Editing a minibinder against UPF0102 protein A3G24_03390

A binder at this site has to cover greasy side chains, where a helix lies beside a strand, while satisfying the arginines and exposed backbone around them. The target is the bacterial UPF0102 protein A3G24_03390, and the binder is a helical protein of 66 residues. Nothing here was measured: every structure and outcome is a computed prediction.

Target sequence: MNRRGEAAESLAAAFLQARGLTVTERNYRCRFGEIDIVARDGATLVFVEVRRRKSDAFGGPAESITAAKRAKIIRAARHYLSRRRSAPPCRFDAVLIHGEPPRIEWIRNAFGE

Starting binder: MSLEERIFRYLLTILPDEEKARSFAAKGMELFEAQQKSGGEPLSDREMAKFIIFYLKDKIRREARQ

This is the structural model for those sequences.
Amino acid sequence: MNRRGEAAESLAAAFLQARGLTVTERNYRCRFGEIDIVARDGATLVFVEVRRRKSDAFGGPAESITAAKRAKIIRAARHYLSRRRSAPPCRFDAVLIHGEPPRIEWIRNAFGE
Amino acid sequence: MSLEERIFRYLLTILPDEEKARSFAAKGMELFEAQQKSGGEPLSDREMAKFIIFYLKDKIRREARQ
Repeated sequence: MNRRGEAAESLAAAFLQARGLTVTERNYRCRFGEIDIVARDGATLVFVEVRRRKSDAFGGPAESITAAKRAKIIRAARHYLSRRRSAPPCRFDAVLIHGEPPRIEWIRNAFGE
Repeated sequence: MSLEERIFRYLLTILPDEEKARSFAAKGMELFEAQQKSGGEPLSDREMAKFIIFYLKDKIRREARQ
């Protein structure tokens, strides 16, 4: 992982922890894809995609995660869940990092299956 | 006590260098101001202090591994 990607993930992890989530794993990889951050929000497992934005604007259409990327994240999450004794409730969030100094946009339930 | 001073005093507990602690506290305030002005998720002063502290501790830990 390059330094810019590592820095973005560190910012995202710190932000989520400040909001009360517990970060349980970073950079989960399997044959189907990868998940940047796995966290818990109470009993809910949260799978988080971290992205650097091209612009300083929040909420723009260019911030959409592609269908192909979403499919890989969902498959990796399904694999992650298959290794557990039970399947807790889960959701998929996105954390977008804008500009310099970096600004954080947290999108709960950014996508689903 | 101001948010910057609170962050600075905390950083002194984990960094031996006062000048470095002040530099990181100032950088933390840049993050705070940018976040408050953006349209993104608002953070309370307490949440912001936690955010900055978690980030800096992780950054320091990663740099120590080099």

At the start, the binder's third helix lays F51, F54 and Y55 against the target helix, with D58 and R62 making polar contacts further along. Its second helix runs past target P101 to I104, and the connecting loop faces target R19. Each mutant is made from the running best and compared with it.

1. E41->D/L43->F/K50->P comes out about level in the prediction. In the binder's loop, D41 keeps the salt bridge to target R19 and adds one to R108, while F43 extends its packing to target A18. P50, a poor fit for most helices, gives up the lysine's contact with that alanine. Gains and losses may cancel, and the starting design stays.

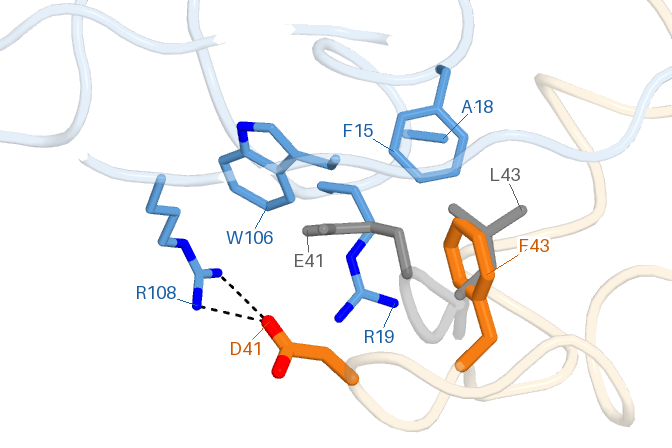
E41->D/L43->F near target F15, R19 and R108, with the old binder laid onto the new pose; old side chains are gray, new ones orange and target residues blue. Dashes in these pictures mark polar contacts in a single prediction; the text counts only contacts that most of the models share.

2. A34->L falls behind in the prediction. The alanine, on the second helix, rests against target P101, but with leucine the binder has no reliable placement. A branched, greasy side chain may fit poorly here, though there are no dependable contacts to confirm it.

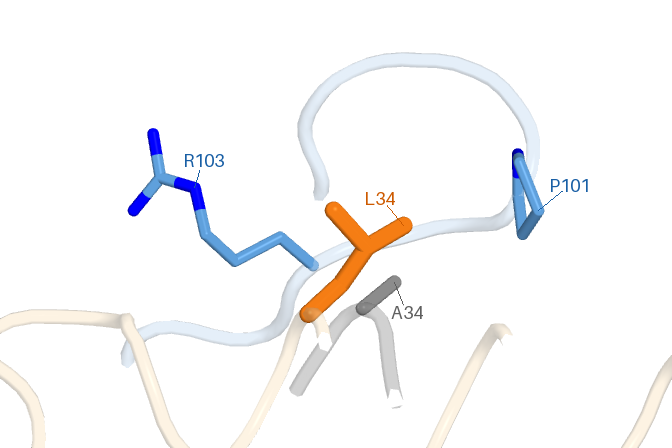
A34->L beside target P101 and R103.

3. S38->T makes no real difference to the prediction. The serine touches target F58 and R103, whereas threonine only grazes R103 and I104. Binder D58 also loses its hydrogen bond to target S10, so small shifts in contacts need not change the outcome.

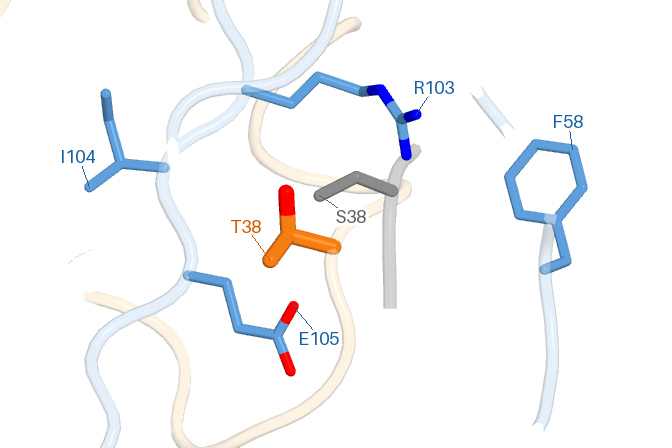
S38->T with target F58, R103, I104 and E105.

4. With T13->K/I14->V, the prediction is essentially unchanged. Both positions lie on the first helix and make no lasting contact with the target before or after, which probably explains the indifference.

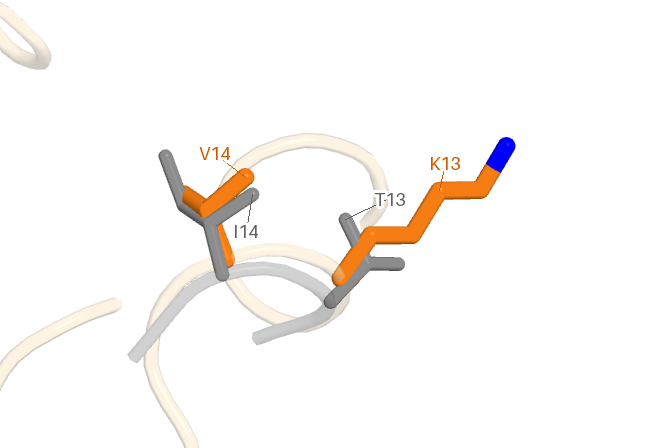
T13->K/I14->V, with no target residue close enough to draw.

5. Q35->H/S38->T/F51->D comes out far behind in the prediction. No trustworthy pose remains. Q35 had hydrogen-bonded to the backbone of target I104, and F51 had covered target L11, A14, F15 and I104. Burying a charge among those nonpolar residues should be costly, but the histidine could also be responsible; the threonine was tolerated alone.

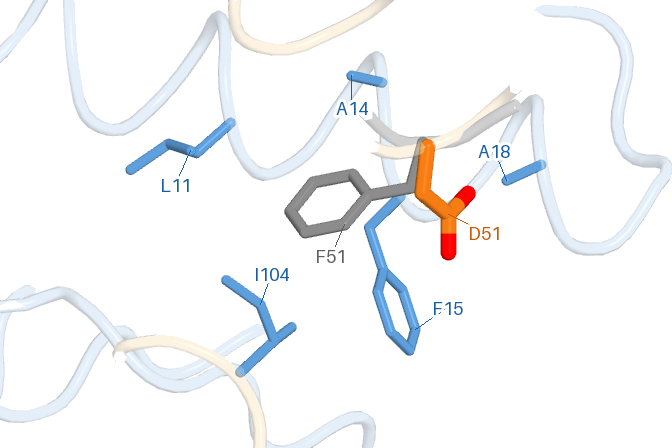
F51->D among target L11, A14, F15 and I104, with the mutant laid onto the earlier pose.

6. K50->R ties with the running best in the prediction. Arginine keeps the third helix's contact with target A18 and adds a hydrogen bond to the backbone of Q17. An exposed bond may gain little over bonding to water. The starting design still stands.

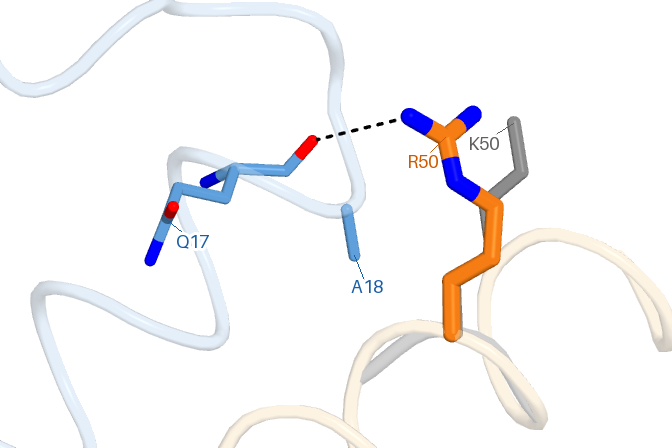
K50->R beside target Q17 and A18.

7. E41->D comes out ahead in the prediction. The shorter acid trades its salt bridge with target R19 for packing on F15 and a hydrogen bond to the backbone of W106. Tying the loop to the target strand may be worth more than an exposed charge pair, and D41 lacked this bond in mutant 1. This becomes the running best.

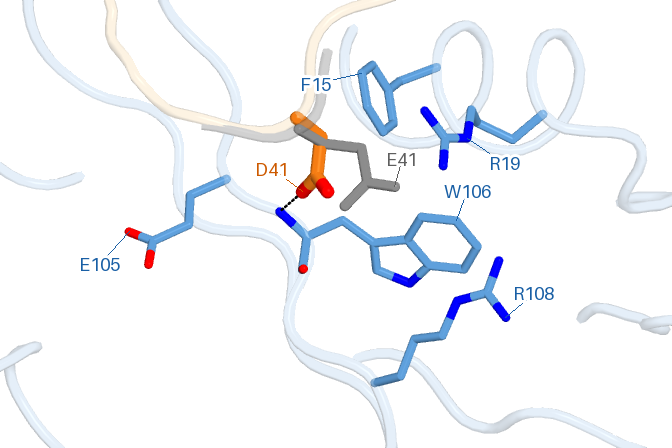
E41->D with target F15, R19, W106 and R108.

8. The prediction puts A34->R behind. Alanine touches target P101 and R103 in the running best; arginine packs on P101 and bonds to its backbone, but brings a positive charge close to R103. The pose shifts, and binder D41 loses its bond to target W106. Repulsion may outweigh the new hydrogen bond.

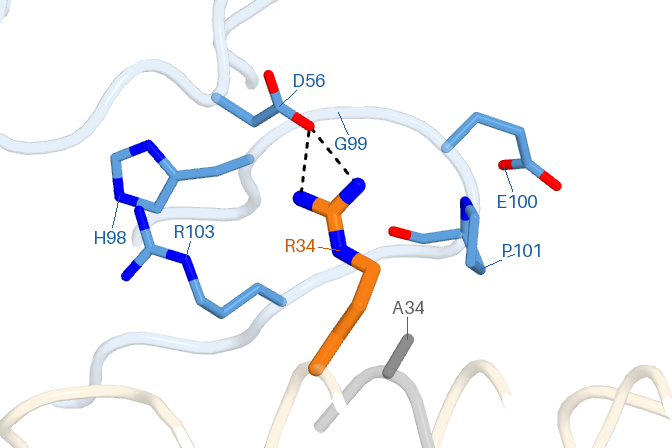
A34->R near target E100, P101 and R103.

9. K50->R, now alongside D41, leaves the prediction about where it was. Arginine packs on target A18 as lysine did, and this time bonds to the backbone of that same residue. The changing partner suggests a mobile side chain, and the edit is not kept.

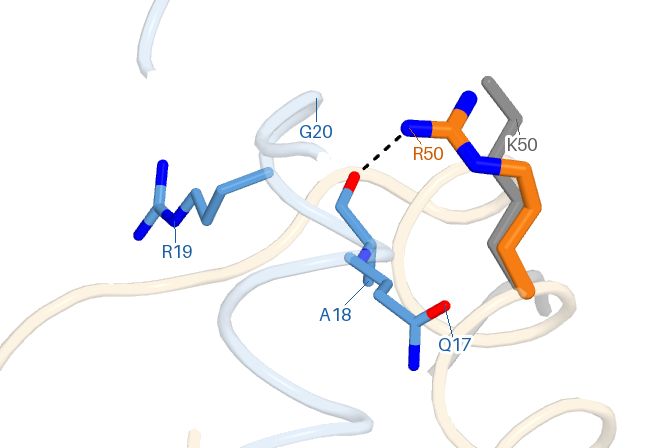
K50->R beside target Q17, A18, R19 and G20.

10. L31->V/A34->R moves ahead in the prediction. Leucine had packed on target P102, while the smaller valine only brushes P101 and P102. The pose shifts, and R34 lies against target P101 and R103 without the close approach of charges seen in mutant 8. Binder D41 exchanges its bond to target W106 for a backbone hydrogen bond with R19. Valine may give the helix room to accommodate arginine, though it is never tried alone. Both edits join the running best.

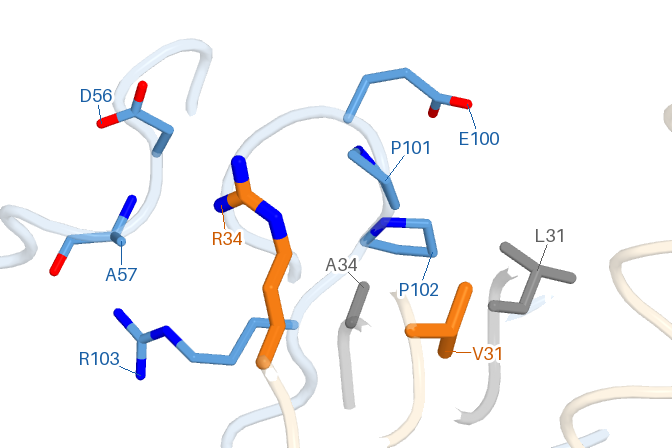
L31->V/A34->R with target P101, P102 and R103.

11. Q35->N/G40->I/K50->R lands behind in the prediction. Asparagine bonds to the backbone of target P102 and I104 but loses glutamine's packing on I104. Position 40, in the loop, stays off the target, and R50 leaves target A18, just skimming Q17. The shorter amide or the loss of a flexible glycine could be the cause.

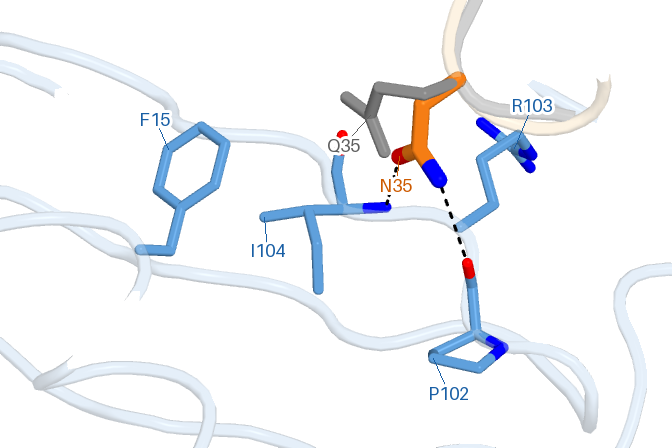
Q35->N beside target F15, P102, R103 and I104.

12. For K27->F/Q35->N/M48->A, the prediction is a step behind. F27 reaches target P101 from the second helix, where lysine made no contact, and N35 again swaps packing for an extra backbone bond. Binder L43 comes away from target F15. Position 48 touches the target in neither form, although losing methionine might loosen the binder's own fold. The effects cannot be separated.

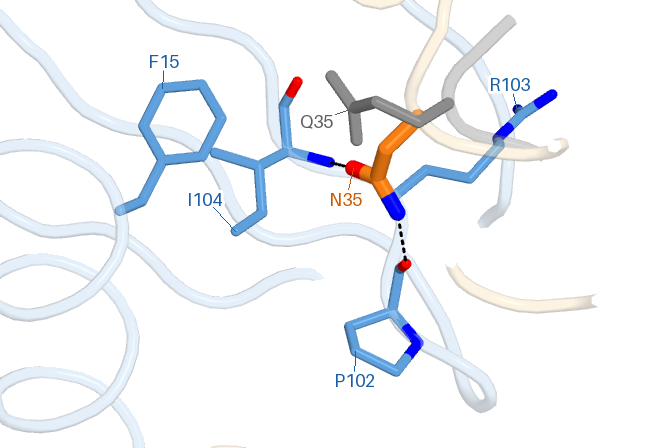
Q35->N, in the mutant carrying F27 and A48, near target P102, R103 and I104.

13. S38->A/E47->N drops far behind in the prediction. A38 still touches target R103, but N47, on the third helix, replaces the salt bridge to target R19 with a bond to the backbone of A18. Binder P42 and L43 lose their holds on target R19 and F15, respectively. The missing negative charge is the likelier cause, though neither edit is tested singly.

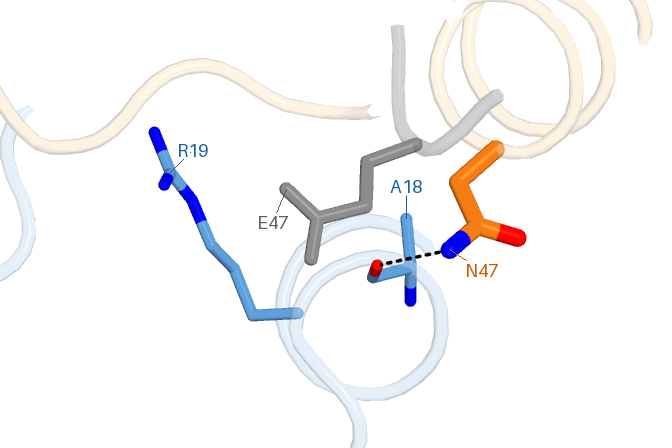
E47->N beside target A18 and R19.

14. F54->Y trails the running best in the prediction. Both rings pack on target S10, L11 and A14, so the contacts do not explain the result. Perhaps the added hydroxyl sheds water without finding a partner.

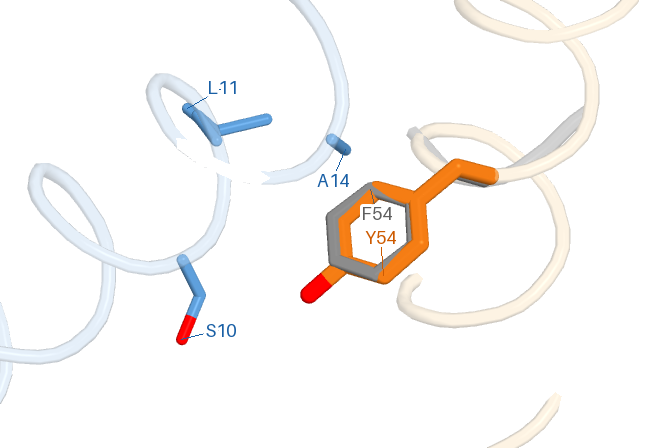
F54->Y against target S10, L11 and A14.

15. S23->G/K27->F/K50->R pulls ahead in the prediction. Position 23 remains off the target, and R50 packs on target A18 as lysine did. F27 now spans target L11 and P102, binder E30 meets target P101, and D41 regains its bond to target W106. Since K50->R alone was neutral, the added nonpolar cover is a plausible source of the gain, but the glycine may contribute. All three edits enter the running best.

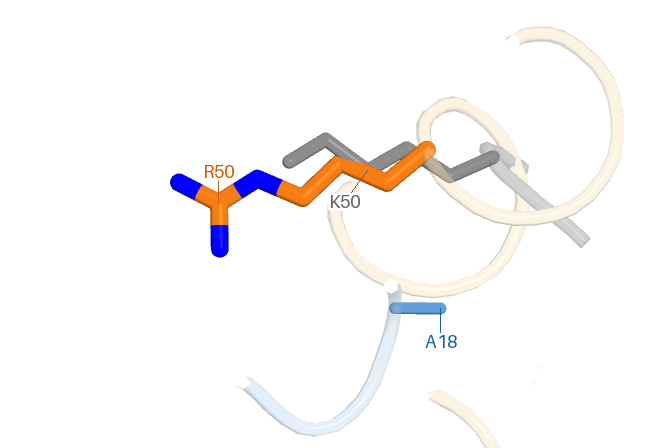
K50->R beside target A18.

16. D58->A ends up far behind in the prediction. The aspartate on the third helix hydrogen-bonds to target S10 and forms a salt bridge with R26; alanine does neither. Binder D41 also switches from target W106 to R108. This single edit suggests that the acid anchors one end of the interface.

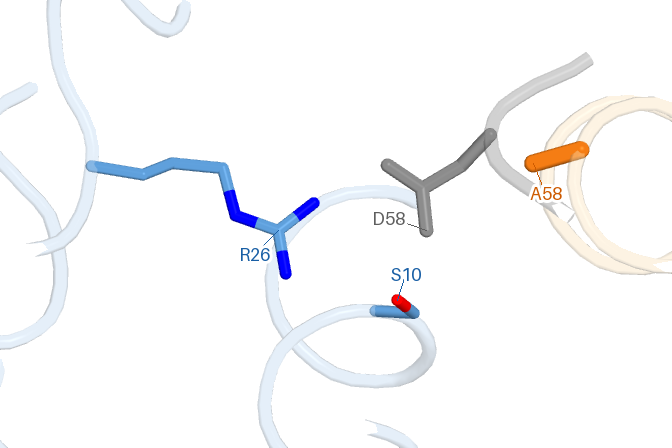
D58->A with target S10 and R26.

17. The prediction places Q35->N/L43->M far behind. N35 bonds to the backbone of target P102 and I104, and its packing moves from I104 to R103. M43 keeps the contact with target F15 and adds R19. The pose shifts, taking binder F27 off target L11 and P102 and onto P101. The shorter amide may pull the helix out of position, although methionine could share the blame.

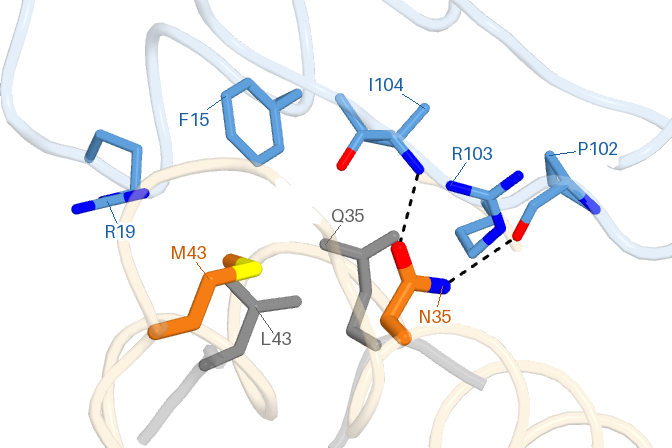
Q35->N/L43->M with target F15, R19, P102, R103 and I104.

18. Q35->N/D58->A also finishes far behind in the prediction. A58 loses target S10 and R26, while N35 and F27 rearrange as in mutant 17, here without the methionine. That points to asparagine as the source of the shift. Its own cost is unclear, because D58->A alone already causes a large drop.

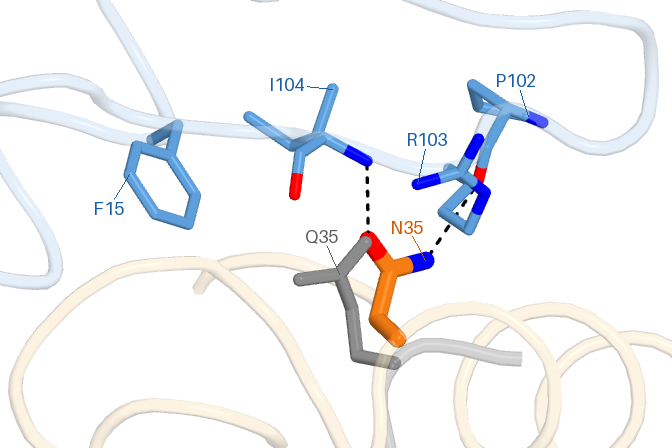
Q35->N, in the mutant carrying A58, near target P102, R103 and I104.

19. Q35->K comes out far behind in the prediction. Glutamine both packs on target I104 and bonds to its backbone, whereas the lysine mutant has no dependable pose. An amide can donate and accept hydrogen bonds at a strand edge; lysine can only donate, and its charge may be hard to bury.

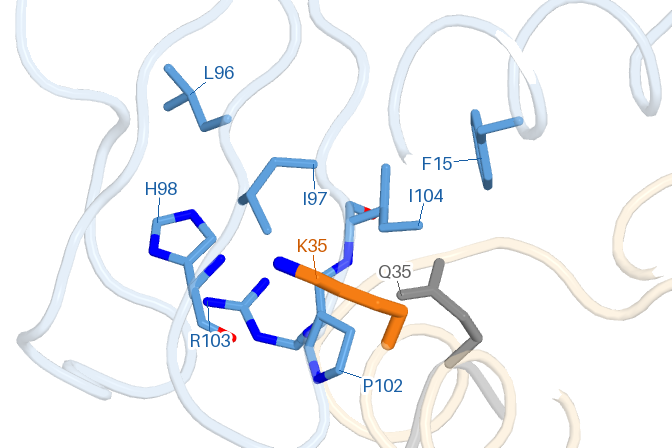
Q35->K near target P102, R103 and I104, with the mutant laid onto the earlier pose.

The best design overall is mutant 15, carrying S23->G/K27->F/L31->V/A34->R/E41->D/K50->R. It comes out far ahead of the start in the prediction, with a confidently modelled interface.

Final binder: MSLEERIFRYLLTILPDEEKARGFAAFGMEVFERQQKSGGDPLSDREMARFIIFYLKDKIRREARQ

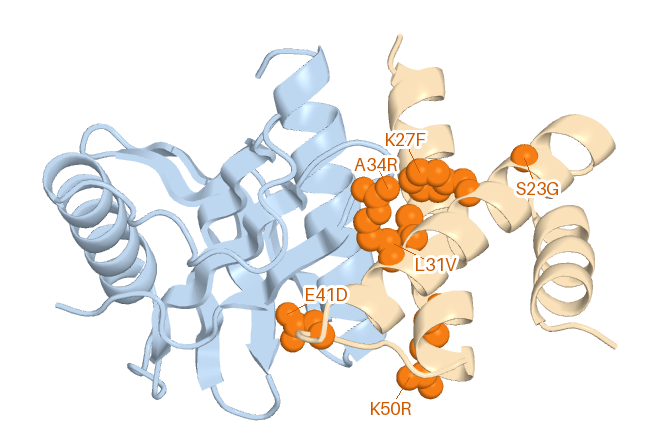
The final complex, with the target pale blue, the binder pale orange and side chains that differ from the start as orange spheres.

Against this target, the predictions favor a nonpolar center with well-placed polar anchors. Binder F51, F54 and Y55 cover the patch around target L11, A14 and F15, and F27 extends that cover to P102, though its benefit is never isolated. The anchors are glutamine at 35 for the backbone of target I104, aspartate at 41 within reach of W106, aspartate at 58 for S10 and R26, and probably an acid at 47 for R19. Arginine at 34 is favored only together with valine at 31, while position 50 takes lysine or arginine.

The predictions argue against removing the acid at 58, or placing leucine at 34, tyrosine at 54 or lysine at 35. Asparagine at 35 and a charge at 51 also look unfavorable, although both appear only with other edits. An added hydrogen bond is not enough to expect tighter binding, particularly when it costs nearby packing.